Client: The target is a nuclear transport factor 2 family protein from Dyadobacter.

Target sequence: MKHLPFFRKMARALFFGLFSSISFLTSAQGADANMRLKDFFINLDDQHNRAMEQKDSATLGYLFADRYINCTPNGEINDKTAEIKTLVLGTWKSVERIASEYDIFAFSDEVASLTLTKKIRIETPIGEKILYVRRTTVYKKIDKRWQAISGQGTMILPKPLGF

Starting binder: MDEELKKLLEEIKKELEKTKNPPKKQKLKDLIFYYAIVEAEEEVDEETKKRLKEYSKEVLKEN

Structure prediction before any mutation:
Amino acid sequence: MKHLPFFRKMARALFFGLFSSISFLTSAQGADANMRLKDFFINLDDQHNRAMEQKDSATLGYLFADRYINCTPNGEINDKTAEIKTLVLGTWKSVERIASEYDIFAFSDEVASLTLTKKIRIETPIGEKILYVRRTTVYKKIDKRWQAISGQGTMILPKPLGF
Amino acid sequence: MDEELKKLLEEIKKELEKTKNPPKKQKLKDLIFYYAIVEAEEEVDEETKKRLKEYSKEVLKEN
């Protein structure tokens, strides 16, 4: 009976060059493990979205590493404290992850990168607005727990801003 | 963009550089964001333009 540490080796090989596949390519266990990793990080992203809606600073503090940096969709740079303050003061009526053909999931033993699309409904003084944000979040395993170390949101617009 | 909106946006940018009031400063930053959203929209209704003008003037009047 042969079991290979399929995804750990594949992820490491991706960072350090090409290795021949061993039995990674056709394993049902490998496909299942990859789906579980994807589901795990989608769940972290969902916790982030729910924490925005609920103004849950404790969950945000749990998700963000101490040195977390976020680049906001409107061009600001926030550290962890500033980002939590921004998110709990925001008027997010709903934050919904929506599937996109541009979604990216990249995993290794120590680092994960997710690019996901959000549909965000906000209340503003000029009316309710729907924003579409493509967000990349980088997670690192710190103290045996996955924590967000970097975030970047880009606003998806019907046309480019006129600069 | 509407000439009044252009003028208000320039006043907002100038006031943002000068104000030391943290709540007002945040409202001015938010306004710049709303102007960017509205500028990117293909069609902007008159009610949205009106609300943006009204809110801009309200924030600029704050101490």
């Amino acid at each position: 009976m042969k079991h290979l540490p399929f995804f750990r080796k594949m992820a490491r090989a991706l960072f350090f060059g090409l290795f021949s596949s061993i039995s990674f390519l056709t394993s049902a266990q490998g496909a299942d493990a990859n789906m579980r990793l994807k589901d795990f990080f989608i769940n972290l992203d969902d916790q982030h979205n729910r924490a925005m809606e609920q103004k849950d600073s404790a969950t945000l503090g749990y998700l963000f590493a101490d040195r977390y940096i976020n680049c906001t969709p409107n061009g600001e740079i926030n550290d962890k404290t500033a980002e939590i303050k921004t998110l709990v003061l925001g008027t997010w009526k709903s934050v919904e992850r929506i599937a996109s053909e541009y979604d990216i999931f990249a995993f290794s033993d120590e680092v994960a990168s997710l690019t996901l699309t959000k549909k965000i409904r906000i209340e503003t003084p000029i009316g309710e607005k729907i924003l579409y944000v493509r967000r990349t979040t980088v997670y690192k395993k710190i103290d045996k727990r996955w924590q967000a170390i970097s975030g970047q949101g880009t606003m998806i617009l019907p046309k480019p801003l006129g600069f | 963009m509407d000439e009044e909106l252009k003028k208000l946006l320039e006043e907002i940018k100038k006031e943002l550089e000068k104000t030391k009031n943290p709540p007002k400063k945040q409202k001015l930053k938010d306004l710049i964001f709303y102007y960017a959203i509205v500028e990117a929209e293909e069609e902007v209704d008159e009610e949205t333009k009106k609300r943006l003008k009204e809110y801009s003037k309200e924030v600029l009047k704050e101490n």

Consultant: All structures and binding effects here are computed, not measured.

Client: Is binding gained or reduced with I37N?

Consultant: Greatly reduced, the prediction says. Ile37, on the binder's second helix, rests against the target's Leu131, and with asparagine no reliable complex emerges. A polar amide is probably a poor partner for that hydrophobic side chain.

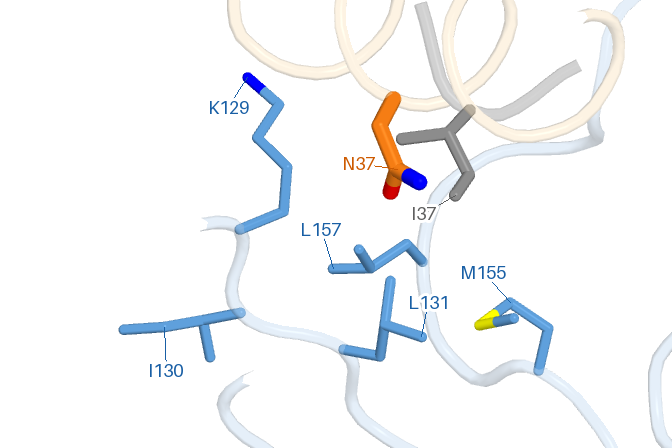
I37N near target Lys129, Leu131 and Met155, with the old side chain gray, the new one orange and target residues blue. These views use one predicted model apiece and draw its polar contacts as dashes; the discussion ignores those that don't recur across predictions.

Client: Would the E41M candidate be preferred over the parent?

Consultant: No, the parent is predicted to bind far better. The binder's loop residue Glu41 forms a salt bridge with target Lys129. Methionine offers length but no charge, which may be why the candidate finds no convincing placement.

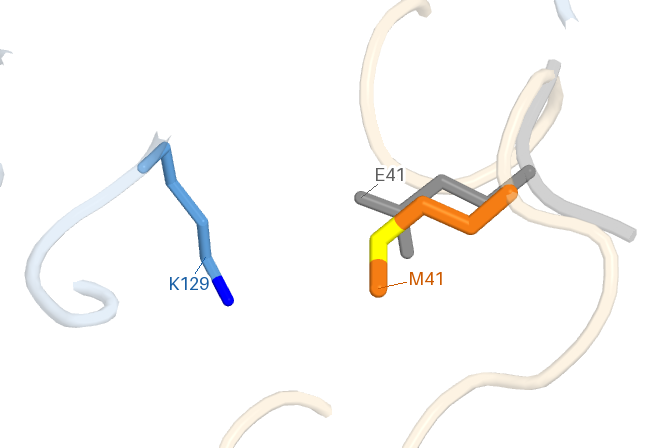
E41M beside target Lys129.

Client: How does Y34D+A40D rate: better, worse or equivalent?

Consultant: Much worse in the prediction. On the binder's second helix, Tyr34 lies against target Thr124, Pro125 and Ile126, while Ala40 meets Leu157. With both changed, the binding mode is uncertain. Burying carboxylates against largely nonpolar surfaces is usually costly, but either edit could be responsible.

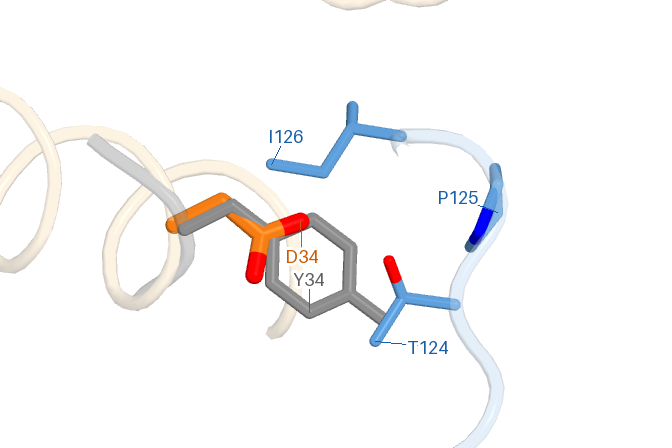
Y34D, overlaid on the parent's pose, with target Thr124, Pro125 and Ile126.

Client: Does L52F lose affinity for the target?

Consultant: Yes, predicted affinity falls sharply. Leu52, on the binder's third helix, touches target Ile126, and the phenylalanine version has no dependable pose. Both residues are hydrophobic, so the larger, rigid ring may simply not fit.

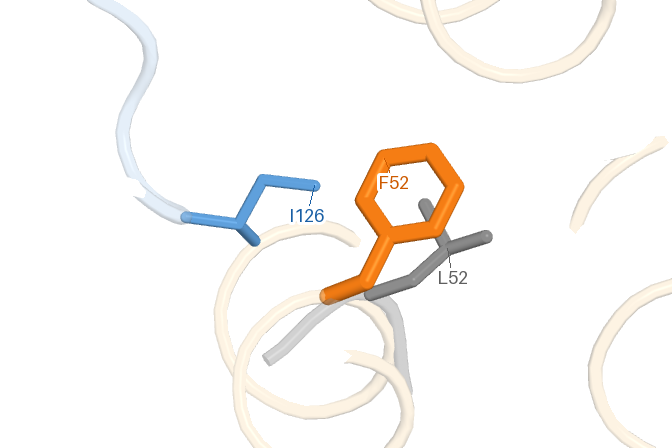
L52F next to target Ile126.

Client: With E41D, would the complex be more or less stable?

Consultant: Less stable, as modelled. Aspartate keeps the charge but is one carbon shorter, and apparently cannot reach target Lys129. Binder Thr48 now hydrogen-bonds to that lysine and binder Glu42 touches target Lys159, seemingly without making up for the salt bridge.

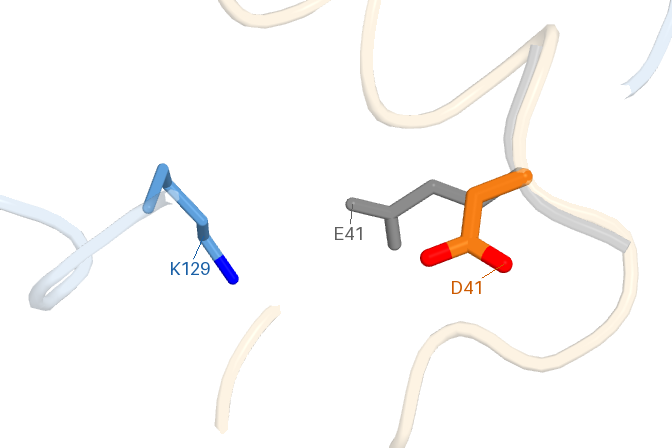
E41D with target Lys129.

Client: Does E41W reduce binding?

Consultant: Yes, it reduces predicted binding. The binder's Trp41 leans on target Pro158 instead of pairing with Lys129, which again takes a hydrogen bond from binder Thr48. The new packing appears to be worth less than the charge pair.

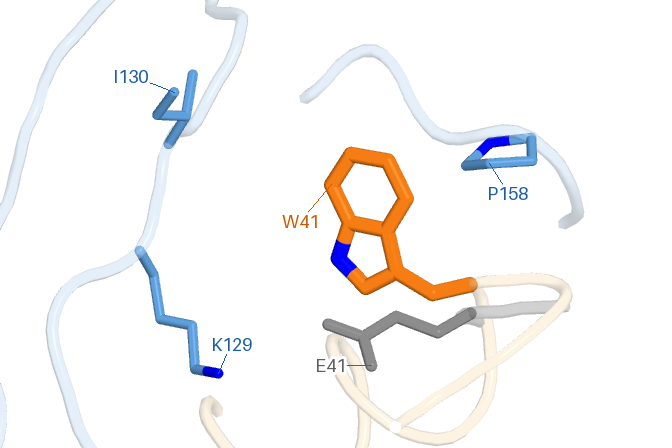
E41W among target Lys129, Ile130 and Pro158.

Client: Is anything gained or lost with E39L?

Consultant: Neither; computed binding is essentially unchanged. Glu39, on the binder's second helix, only grazes target Lys159 and Gly162, and leucine makes no lasting contact. There seems little to lose here.

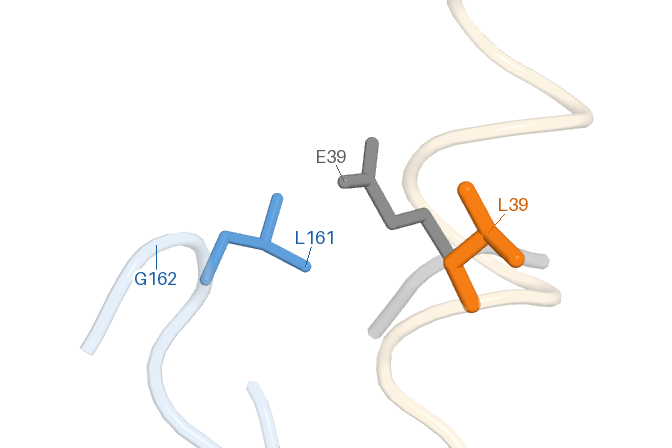
E39L near target Leu161 and Gly162.

Client: Would F33L+E39Y be preferred over the parent?

Consultant: No, they are expected to bind about equally. Phe33, on the binder's second helix, contacts target Asn74, Leu131 and Met155; leucine retains only Met155. Binder Tyr39 skims target Lys159 and Phe163, and binder Ala40 picks up Pro158. Either the ring at 33 is dispensable or other changes offset its loss. The parent stays.

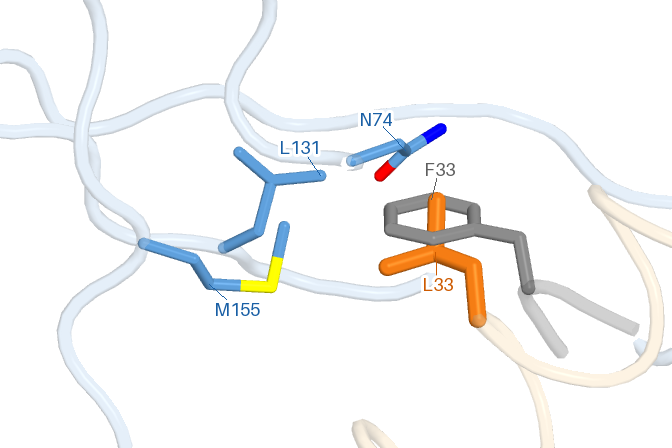
F33L facing target Asn74, Leu131 and Met155.

Client: Is E41H a better binder, a worse one or equivalent?

Consultant: A far worse one, by prediction, with no trustworthy pose. Histidine is mostly neutral and cannot replace the salt bridge to target Lys129. Every replacement so far suggests that glutamate's charge and reach both matter, though the contacts don't explain why histidine and methionine fare worse than tryptophan.

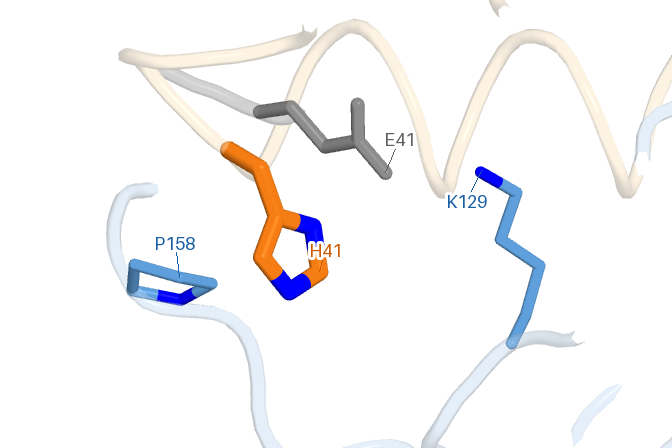
E41H with target Lys129 and Pro158.

Client: Does E42N cost affinity?

Consultant: No, modelled affinity is preserved. Glutamate and asparagine at this binder loop position both just brush target Pro158 and Lys159, so the charge seems unimportant. With no gain, the edit is not kept.

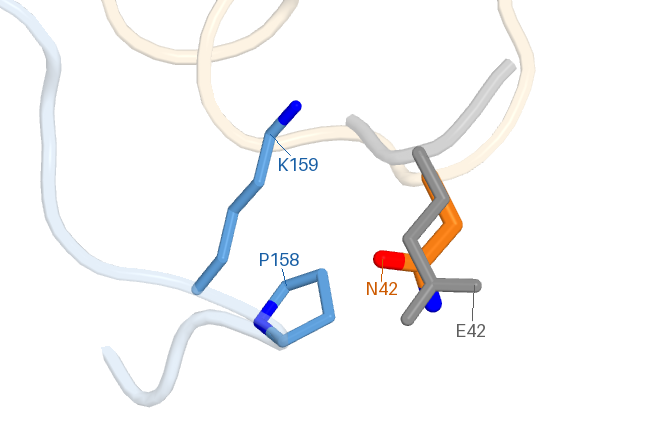
E42N near target Pro158 and Lys159.

Client: If L52R goes in, is the complex more or less stable?

Consultant: Much less stable, the prediction indicates. Leucine's contact with target Ile126 gives way to an unresolved binding mode. Arginine is long and charged; taken with phenylalanine, it suggests this spot needs a compact aliphatic side chain.

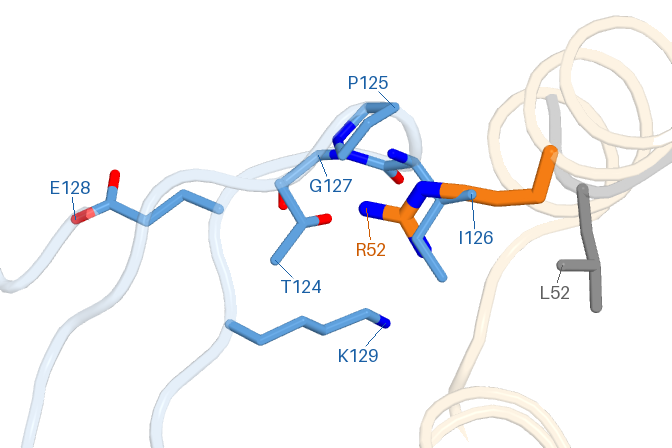
L52R, overlaid on the parent's pose, along target Thr124 through Lys129.

Client: Does I37D weaken binding?

Consultant: Yes, predicted binding drops steeply, and no credible complex forms. Aspartate replaces the isoleucine that covers target Leu131. As with asparagine, the likely trouble is a polar group where hydrophobic packing is needed.

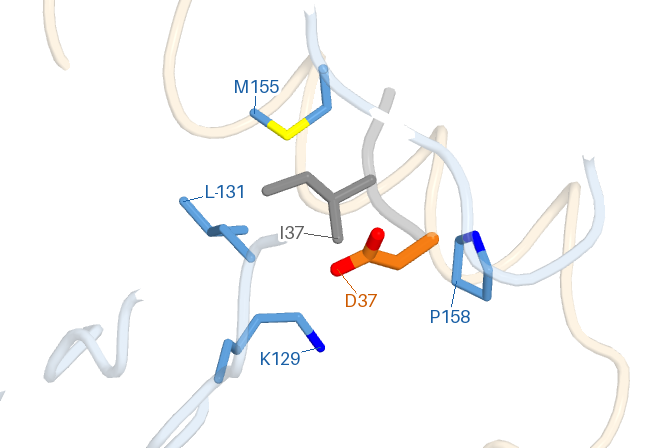
I37D among target Lys129, Leu131, Met155 and Pro158.

Client: Is binding gained or reduced with D2E+A36K?

Consultant: Gained, in the prediction, so this candidate becomes the parent. Binder position 2, near the N-terminus, has no persistent target contact with either residue. On the second helix, Ala36 touches target Leu161, whereas Lys36 lies against Leu157. Lysine's long hydrocarbon stem could supply useful packing, but neither edit is tested alone, so the credit belongs to the pair.

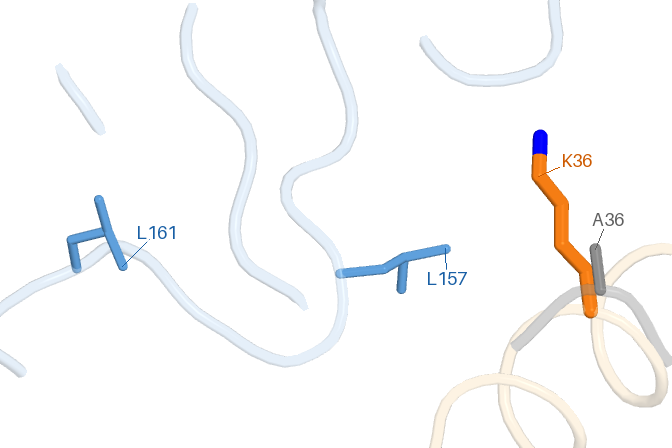
A36K with target Leu157 and Leu161.

Client: Would adding E42D be preferred over this new parent?

Consultant: Yes, it is predicted to bind better and is carried forward. Neither Glu42 in this parent nor Asp42 holds a contact with the target. The pose shifts, however: on the binder's second helix, Gln26 now meets target Thr86 and Leu89, and Lys27 meets Thr91. Those contacts may account for the gain, though they don't reveal how the loop edit brings about the shift.

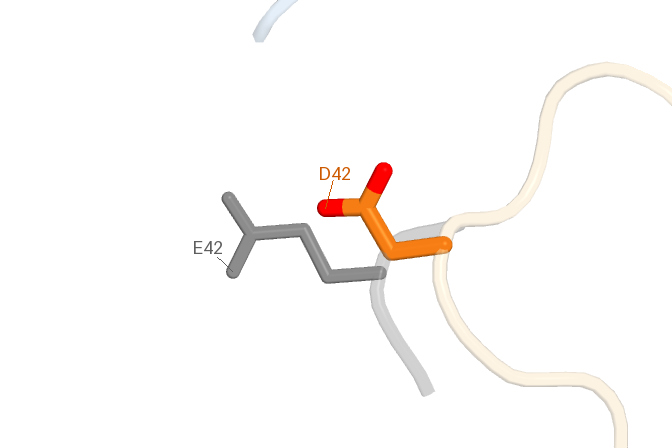
E42D, with no target residue near enough to draw.

Client: How about P23V+Y34D: better, worse or equivalent?

Consultant: Far worse, as computed. Proline and valine at binder position 23 both merely graze target Leu89. The parent's Tyr34 hydrogen-bonds to target Thr91 and the Trp92 backbone, and nestles against Trp92, Thr124, Pro125 and Ile126. Asp34 keeps only the packing with Trp92 and Ile126, and pairs with Lys129 while binder Glu41 loses that salt bridge. Binder Tyr55 gains a contact with Ile126. Both candidates containing Y34D do badly, which points to the tyrosine, although neither isolates it.

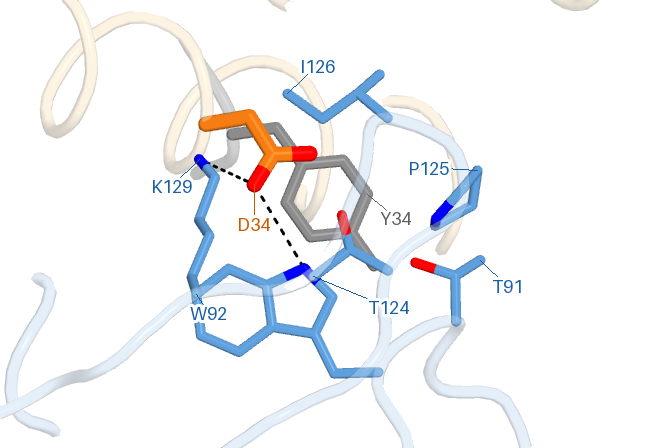
Y34D among target Thr91, Trp92, Pro125, Ile126 and Lys129.

Client: Does K27G lose affinity?

Consultant: Yes, predicted affinity is lost. Glycine gives up Lys27's contact with target Thr91. Binder Gln26 also lets go of Thr86, and binder Tyr34 stops packing against Trp92. Removing the side chain, and perhaps loosening the helix, seems to disturb the neighbors too.

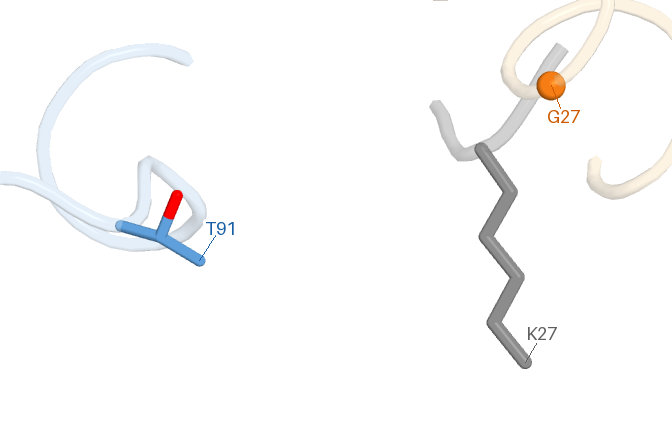
K27G beside target Thr91.

Client: Which design comes out best overall?

Consultant: The one carrying D2E+A36K+E42D. It is predicted to bind far better than the start, with a confidently modelled interface.

Its sequence: MEEELKKLLEEIKKELEKTKNPPKKQKLKDLIFYYKIVEAEDEVDEETKKRLKEYSKEVLKEN

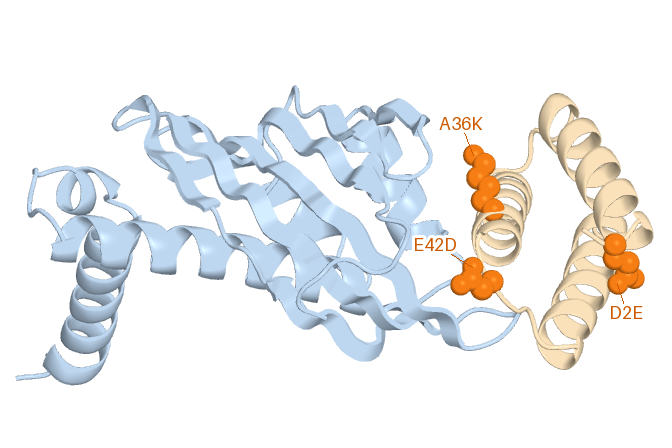
The final complex, with the target pale blue, the binder pale orange and side chains that differ from the start as orange spheres.

Client: What does this target want from a binder?

Consultant: The predictions favor hydrophobic packing bordered by well-placed polar groups. The clearest preferences are binder Ile37 against target Leu131, a compact Leu52 against Ile126, and Glu41, long enough to pair with Lys129. Tyr34 appears central too, combining ring packing on the Thr124 to Ile126 loop with hydrogen bonds to Thr91 and Trp92.

In the best model, binder Gln26, Lys27 and Asp30 engage target Thr86, Leu89 and Thr91, while binder Lys36 hydrogen-bonds to Asn74. Binder Phe33, Ala40, Arg51 and Tyr55 add packing. Position 39 seems tolerant, 33 accepts leucine at least alongside Tyr39, and aspartate at 42 is favored without touching the target.

The predictions argue against polar residues at 37, bulky or charged ones at 52, replacing Glu41, glycine at 27 and, less certainly, aspartate at 34.